The target, a phage tail assembly protein from the FCB group (possibly one domain of it): MEYTLIKPVTKSNGEEIKTVEIRESFTGRDVRTVCNSKGEGDAQVKLVVCATGFSDTFVDNMDARDVNAISKMVKPFFSVGEN

The starting binder, a nanobody (VHH): QVQLQESGGGLEQPGGSLRLSCATSGVTDIIIALGWYRQAPGKQRELVATFFMEGIKDYADFVEGRFTISRDNAKNTVYLQMNGLRPEDTAVYYCHAILLNERTNRRSHYWGQGTQVTVSS

Modelled complex:
């Protein structure tokens, strides 16, 4: 799944990221990672980390509207497992 | 065996308050979601509030800050504090859980029996 950032992010190499690939399948390890977070804010960051493959630091510097949108998009995919 | 038991429903006046409780037992798997849905007669069951992945609280838009979800892990109980009640809040309120079996990666949904909330006009 593809998501278009409200606020594009520029990498240290000058590359501008306007769209991101969102994962649609998550493991029990991904669930444990989010569940082991320290509070709601950290949980949301870890959810976006799992969804995008970005680092925690990269997600920490994303626009909050994009973090919220991605979080909402992926929550259903955590509830539906691979069979 | 997983069990969800609701309590705390009843009759209230508009603007009143109720506190719903859901006692959980038999939970050995990881909790993906734990919270509350409601269903009024002739309507679809709809999300009210849920804990997602331990720490994320999700509320339906119609809650408008009137309801608060909370939990007491020592008592294995999740609560819904309902303030500013309106006649349109009249419904059966259900406790809901989604559990993950780590061994099989299967998700299972569990529902309580429901507790009636009635707000007289």
């Amino acid at each position: 799944m593809e998501y278009t950032l409200i606020k594009p992010v520029t990498k240290s190499n000058g590359e501008e990221i306007k769209t991101v690939e969102i994962r649609e399948s998550f493991t029990g390890r991904d669930v444990r990672t989010v569940c082991n977070s320290k509070g709601e804010g950290d949980a949301q960051v870890k959810l976006v980390v799992c969804a995008t493959g970005f680092s925690d630091t990269f997600v920490d510097n994303m626009d909050a509207r994009d973090v919220n949108a991605i979080s909402k998009m992926v929550k259903p995919f955590f509830s539906v497992g691979e069979n | 065996q997983v069990q969800l038991q609701e309590s705390g429903g009843g009759l209230e006046q508009p603007g009143g308050s109720l506190r719903l409780s859901c006692a959980t037992s038999g939970v050995t798997d990881i909790i993906i979601a734990l919270g509350w849905y409601r269903q009024a007669p002739g309507k679809q069951r709809e999300l009210v509030a849920t804990f997602f992945m331990e720490g994320i609280k999700d509320y339906a838009d119609f809650v408008e800050g009137r309801f608060t979800i909370s939990r007491d892990n020592a008592k294995n109980t999740v609560y819904l504090q309902m303030n500013g009640l309106r006649p349109e809040d009249t419904a059966v309120y259900y406790c809901h859980a989604i559990l993950l079996n780590e061994r099989t990666n299967r998700r299972s949904h569990y529902w309580g029996q429901g507790t009636q909330v009635t707000v007289s006009s």

The site combines helices and loops. Initially, binder Phe52 and Met53 in CDR2 cover a hydrophobic patch of target Val31, Val34, Cys35, Leu47 and Phe78. Binder Asp58 and Glu102 form salt bridges with target Lys75 and Arg32, respectively, while binder Arg107 in CDR3 lies along target residues Phe78 to Gly81.

All structures and binding effects here are model predictions, and experiments might disagree. Numbering is sequential along each chain and follows no antibody scheme. Every mutation is in the binder, and each variant is built on and compared with the working design, the best so far.

## Variant 1: positions 98 and 107

What happens when p.Ile98Val/p.Arg107Tyr shortens one CDR3 side chain and makes another aromatic?

Result: The variant ranks lower and is dropped. Ile98 only grazes target Ser79, whereas Arg107 hydrogen-bonds to the backbone of target Phe78 and rests against target Ser79, Val80 and Gly81. The variant cannot be placed reliably, so its contacts are unknown, and neither mutation can be singled out.

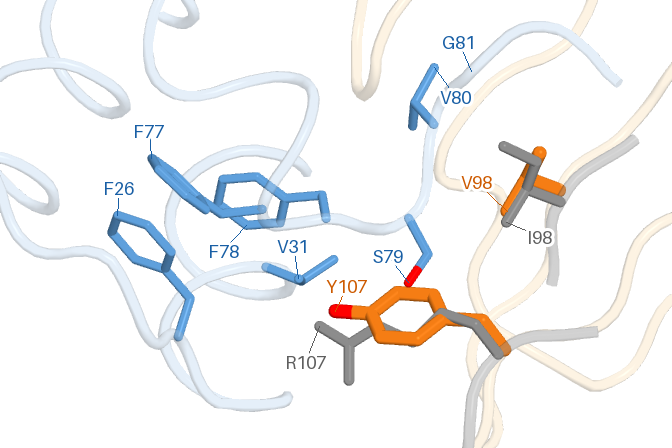
The p.Ile98Val/p.Arg107Tyr pair near target Phe78, Ser79 and Val80, with old side chains gray, new ones orange and target residues blue. Dashes in these pictures mark polar contacts in a single prediction; some don't hold up in repeat predictions, and the text doesn't count them.

## Variant 2: position 100

Does moving a side-chain branch in CDR3, with p.Leu100Ile, matter?

Result: Predicted affinity increases, and the mutation is kept. Leu100 touches target Val31, while Ile100 reaches target Gly28 too. Binder Ile30 and Ile32 also gain contact with target Val31, and binder Glu102 with target Gly28, suggesting a snugger fit against this helix.

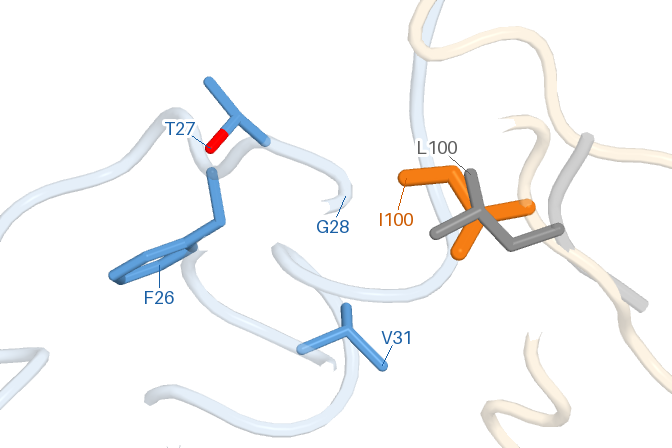
The p.Leu100Ile mutation beside target Gly28 and Val31.

## Variant 3: position 57

What comes of exchanging one positive CDR2 residue for another in p.Lys57Arg?

Result: The mutation is predicted to be tolerated, with no clear gain, and Lys57 stays. Both residues make a backbone hydrogen bond to target Glu40, and arginine adds a salt bridge to it. Meanwhile, binder Arg107 loses contact with target Ser79. A new charge pair may gain little when water competes for both partners.

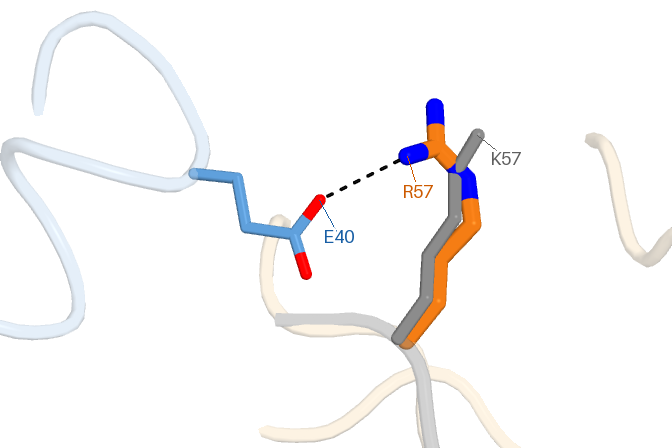
The p.Lys57Arg mutation beside target Glu40.

## Variant 4: positions 33 and 55

How does the design respond to p.Ala33Thr/p.Gly55His, which enlarges residues in CDR1 and CDR2?

Result: The modelled interface improves greatly, and both mutations are carried forward. Gly55 merely skims target Glu40. His55 hydrogen-bonds to the target backbone at Cys35 and Ser37, and lies against both, along with target Gly39 and Ala43. Position 33 makes no consistent contact before or after, so histidine is the likelier contributor, although the pairing leaves that unproven.

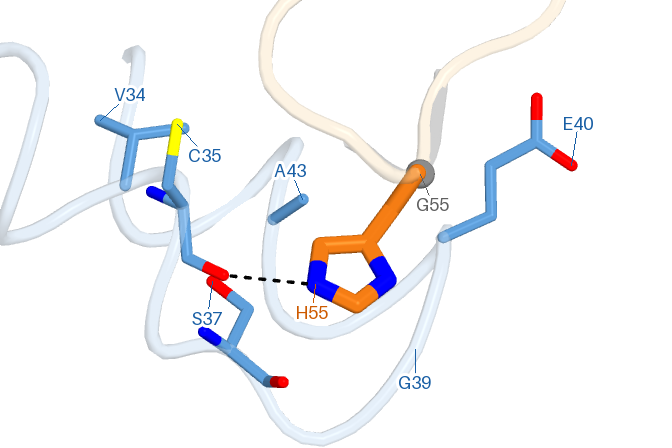
The p.Gly55His mutation among target Cys35, Ser37, Gly39 and Ala43.

## Variant 5: position 53

What if p.Met53Leu replaces a flexible CDR2 side chain with a branched one?

Result: The variant is superior by the score and becomes the working design. Leucine keeps methionine's contacts with target Val31, Val34, Cys35 and Phe78 and adds target Leu47, plausibly filling the patch better. Binder Thr50 gains a hydrogen bond to target Lys75, and binder Ile56 reaches target Gln44. In exchange, Phe52 lets go of target Leu47, and His55 of target Cys35.

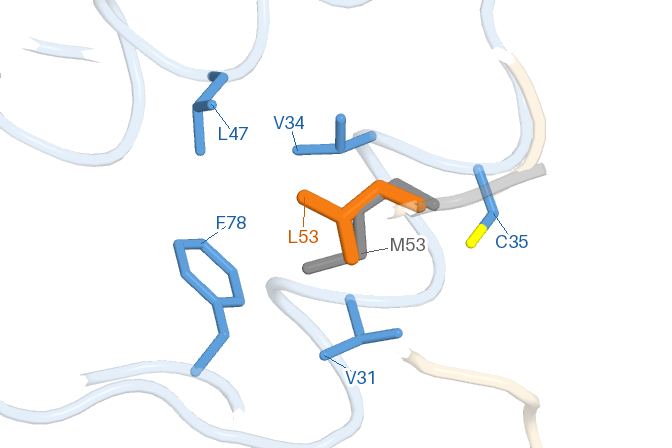
The p.Met53Leu mutation among target Val31, Val34, Leu47 and Phe78.

## Variant 6: positions 56 and 107

What follows from p.Ile56Val/p.Arg107Lys, conservative exchanges in CDR2 and CDR3?

Result: Predicted affinity decreases sharply, and neither is kept. Ile56 sits against target Ala43 and Gln44, whereas valine only brushes target Glu40 and Ala43. Lys107 still hydrogen-bonds to the target backbone, at Phe77, Phe78 and Val80, but loses arginine's bond to target Phe26. Either mutation could be responsible.

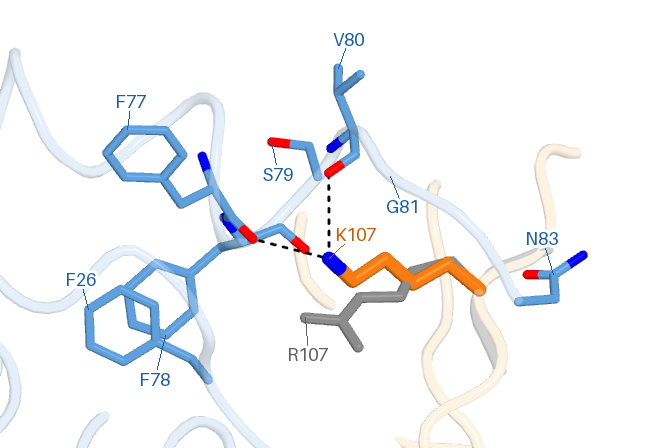
The p.Arg107Lys mutation near target Phe26, Phe77, Phe78 and Val80.

## Variant 7: positions 32 and 107

Where does p.Ile32Val/p.Arg107Gly rank, with smaller residues in CDR1 and CDR3?

Result: It ranks lower and is set aside. Val32 preserves isoleucine's contacts with target Val31 and Phe78. Gly107 loses the hydrogen bonds to the target backbone at Phe26 and Phe78, and scarcely reaches target Val80 and Gly81. That points toward position 107 without isolating it.

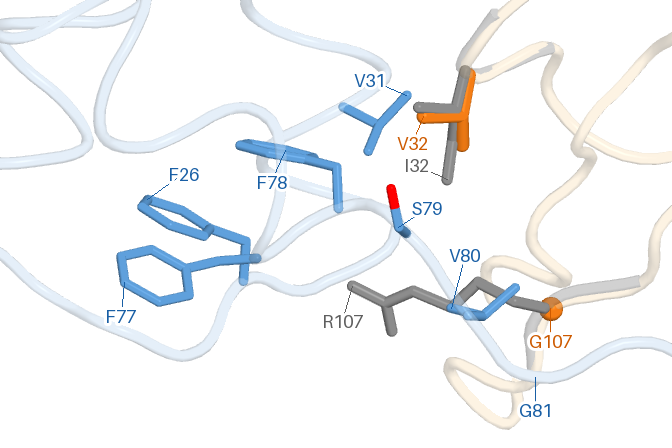
The p.Ile32Val/p.Arg107Gly pair near target Phe26, Val31 and Phe78.

## Variant 8: position 53

Are leucine and its isomer interchangeable in CDR2, as in p.Leu53Ile?

Result: The modelled interface deteriorates, so Leu53 stays. Isoleucine retains most of the hydrophobic patch but misses target Leu47. The hydrogen bonds from binder Thr50 to target Lys75 and from binder Lys57 to target Glu40 also disappear. Branching closer to the backbone may fit this surface less well.

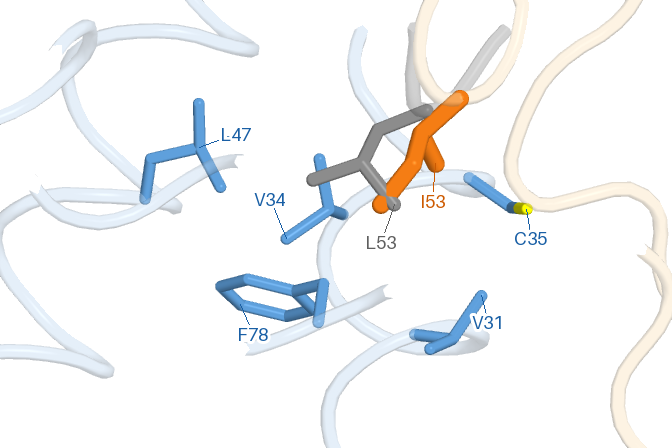
The p.Leu53Ile mutation among target Val31, Val34, Leu47 and Phe78.

## Variant 9: position 107

What does reversing a CDR3 charge with p.Arg107Asp do?

Result: The mutation is predicted to be damaging and is discarded. Arginine's hydrogen bonds to the target backbone at Phe26 and Phe78 vanish, leaving a glancing contact with target Val80. Aspartate is short and cannot donate hydrogen bonds to backbone carbonyls, which probably explains the loss.

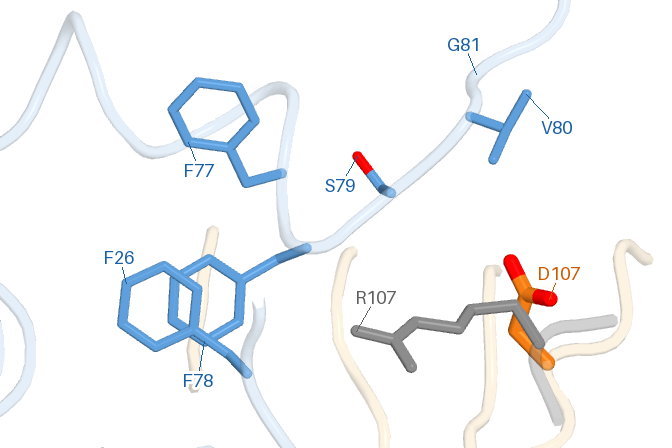
The p.Arg107Asp mutation near target Phe26, Phe78 and Val80.

## Variant 10: position 98

How does p.Ile98Leu, an isomer swap in CDR3, fare?

Result: Predicted affinity is essentially unchanged, and the working design keeps Ile98. Leucine turns a marginal contact with target Ser79 into a firmer one. Binder Phe52 regains target Leu47, and binder Arg107 adds a hydrogen bond to the backbone of target Val80. Extra contacts evidently do not guarantee a higher rank.

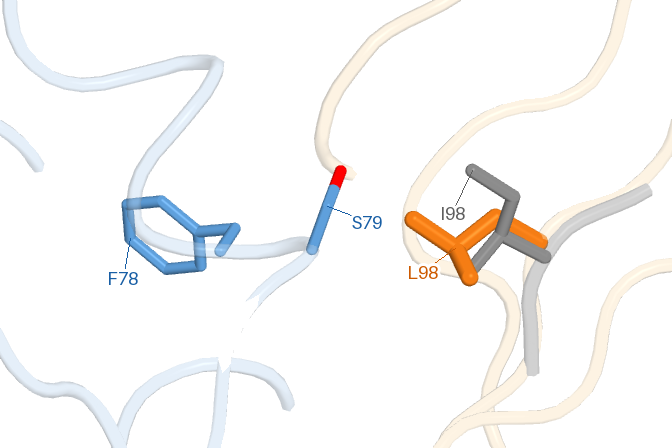
The p.Ile98Leu mutation beside target Phe78 and Ser79.

## Variant 11: position 53

What happens when p.Leu53Tyr brings an aromatic ring into CDR2?

Result: The variant is far inferior by the score and is dropped. Leucine nestles among target Val31, Val34, Cys35, Leu47 and Phe78, but with tyrosine no dependable binding arrangement emerges. The hydroxyl-bearing ring may be too bulky or too polar for this patch.

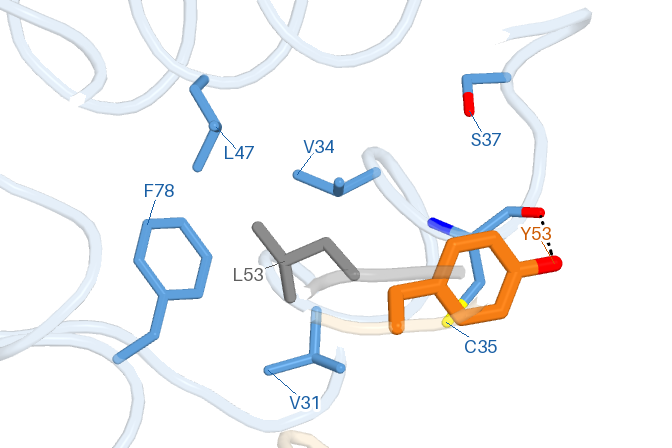
The p.Leu53Tyr mutation with target Val34, Cys35, Leu47 and Phe78.

## Variant 12: positions 50 and 53

And what of p.Thr50Ile/p.Leu53Asp, which removes a hydroxyl from CDR2 and adds a charge?

Result: The pair is predicted to be severely damaging and is not adopted. The variant's placement is too uncertain to yield contacts. Isoleucine lacks the hydroxyl that Thr50 can offer target Lys75, and aspartate would face the hydrophobic patch, but these possible costs cannot be separated.

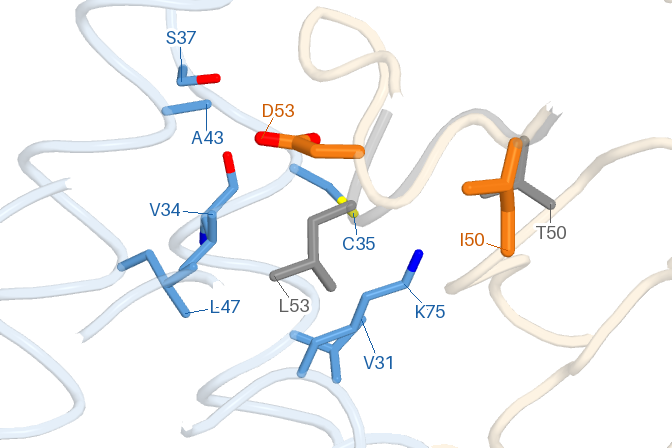
The p.Thr50Ile/p.Leu53Asp variant laid onto the earlier design's pose, near target Val34, Leu47 and Lys75.

## Variant 13: positions 52 and 100

What is the effect of p.Phe52Tyr/p.Ile100Phe, adding a hydroxyl in CDR2 and a ring in CDR3?

Result: The modelled interface deteriorates markedly, and both are discarded. Tyr52 keeps phenylalanine's contacts with target Lys75 and Phe78 and adds a hydrogen bond to that lysine's backbone. However, binder Thr50 loses its bond to the same lysine, and binder Phe100 and Leu53 both miss target Val31. Either larger residue could be unsettling its neighbours.

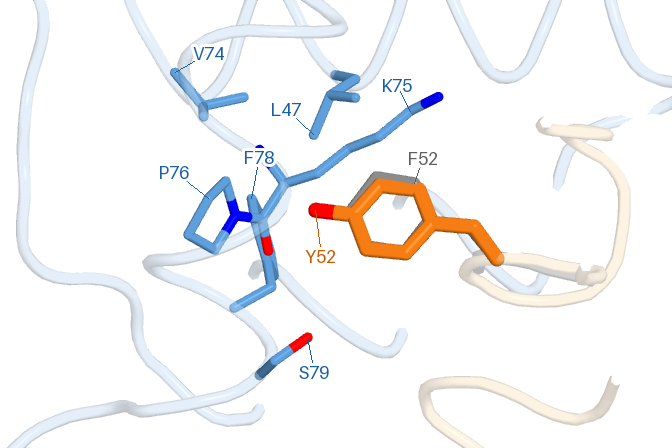
The p.Phe52Tyr mutation near target Leu47, Lys75 and Phe78.

## Variant 14: position 55

How does a long, positive CDR2 side chain perform in p.His55Arg?

Result: The variant ranks far lower, so His55 remains. Like histidine, arginine hydrogen-bonds to the backbone of target Ser37 and touches target Ser37 and Gly39, and it also reaches target Ala43. The contacts do not explain this drop.

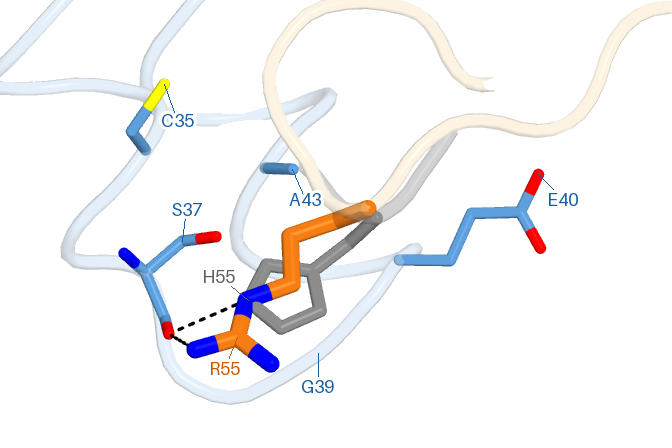
The p.His55Arg mutation near target Ser37, Gly39 and Ala43.

## Variant 15: position 52

What if p.Phe52Asp exchanges a CDR2 ring for a small acid?

Result: Predicted affinity decreases steeply, and Phe52 is retained. Phenylalanine leans on target Lys75 and Phe78, whereas aspartate finds no lasting partner. The binder shifts, its Ile30 and Leu53 lose target Val31, and its Thr50 loses the bond to target Lys75. The ring therefore seems to help seat the whole nanobody.

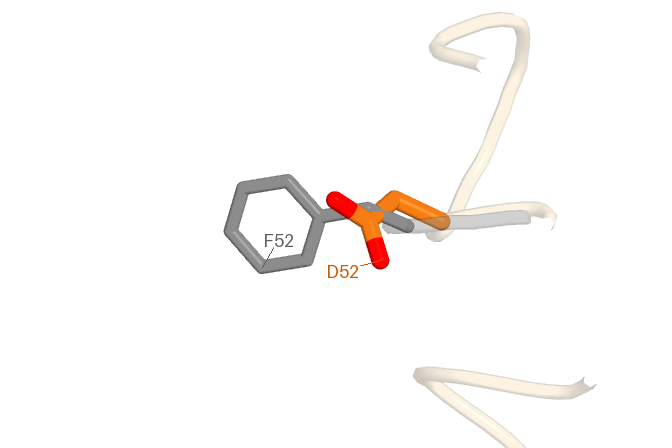
The p.Phe52Asp mutation, with the old binder laid onto the new pose and no target residue close enough to draw.

## Variant 16: positions 53 and 107

Where does p.Leu53Val/p.Arg107Met land, shortening a CDR2 residue and neutralizing one in CDR3?

Result: It is greatly inferior by the score and is set aside. No trustworthy complex is predicted. Valine may fall short of target Leu47, and methionine cannot reproduce arginine's hydrogen bonds to the target backbone, but each mutation's share is unknown.

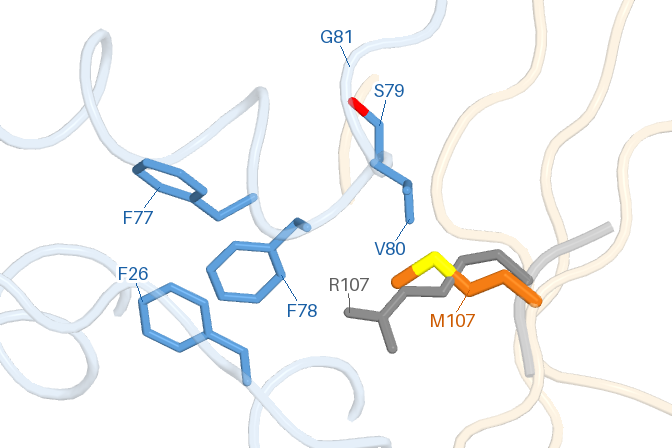
The p.Arg107Met mutation with target Phe26, Phe78 and Ser79.

## Variant 17: position 56

What does p.Ile56Val do in CDR2 on its own?

Result: The variant ranks lower, and Ile56 stays. Close contact with target Ala43 and Gln44 gives way to faint contact with target Glu40, Ala43 and Lys75, and binder Thr50 and Lys57 lose their hydrogen bonds. Isoleucine's extra carbon apparently matters. The decline is smaller than with p.Ile56Val/p.Arg107Lys, suggesting that lysine adds a cost in that pair.

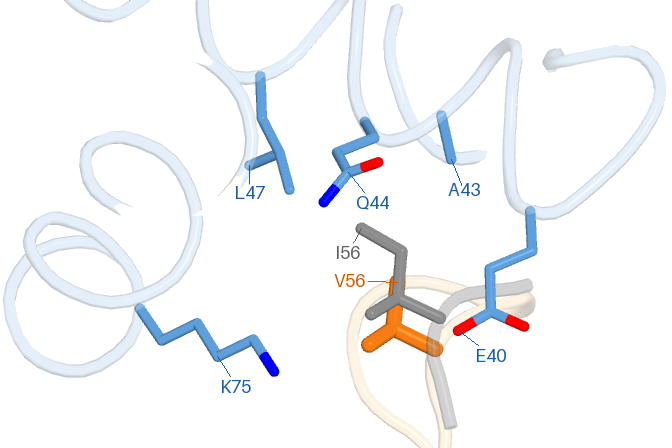
The p.Ile56Val mutation near target Glu40, Ala43, Gln44 and Lys75.

## Variant 18: position 31

Does making CDR1 more polar with p.Ile31Thr change anything?

Result: The variant ranks about the same and is not carried forward. Either side chain lies at the fringe of target Val31 and Cys35, which may explain the indifference. Nearby, contact with target Cys35 passes from binder Leu53 to binder His55.

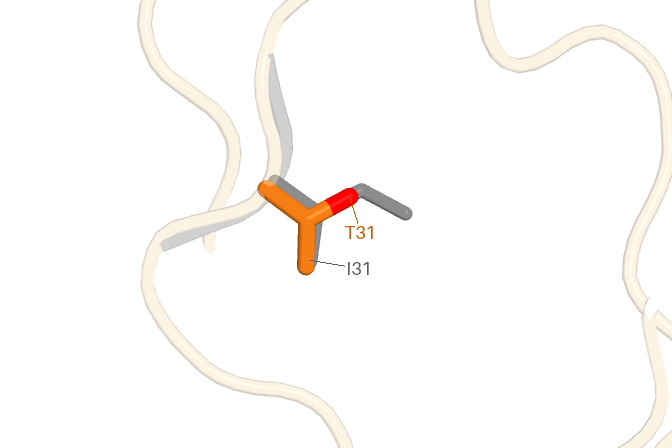
The p.Ile31Thr mutation, with no target residue close enough to draw.

## What this target favors

The best design overall carries p.Ala33Thr/p.Met53Leu/p.Gly55His/p.Leu100Ile. It ranks far higher than the start, and its interface is predicted with confidence.

Its sequence: QVQLQESGGGLEQPGGSLRLSCATSGVTDIIITLGWYRQAPGKQRELVATFFLEHIKDYADFVEGRFTISRDNAKNTVYLQMNGLRPEDTAVYYCHAILINERTNRRSHYWGQGTQVTVSS

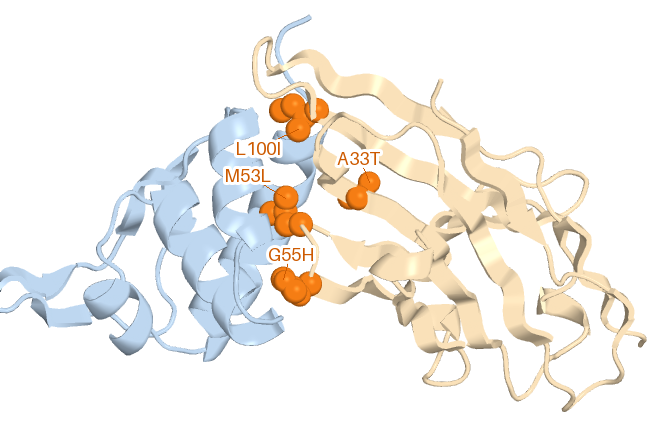
The whole final complex, with the target pale blue, the binder pale orange and side chains that differ from the start as orange spheres.

The predictions favor a closely fitted hydrophobic centre. In the binder, that means leucine at 53, spanning the patch from target Val31 to Leu47, and phenylalanine at 52, against target Lys75 and Phe78. Isoleucine suits both 56, against target Ala43 and Gln44, and 100, against target Gly28 and Val31.

Around this centre, they favor side chains that hydrogen-bond to the target's backbone: His55 at target Ser37, and Arg107 at target Phe26 and Phe78. Binder Thr50 and Asp58 engage target Lys75, and binder Glu102 pairs with target Arg32, although no variant isolates their worth or that of Thr33.

The predictions argue against acids at binder positions 52 and 107, tyrosine or isoleucine at 53, arginine at 55 and valine at 56. Positions 31, 57 and 98 accept the modest exchanges tried without clear benefit. Against the hydrophobic patch, exact shape appears to count, since even leucine and isoleucine differ in predicted affinity.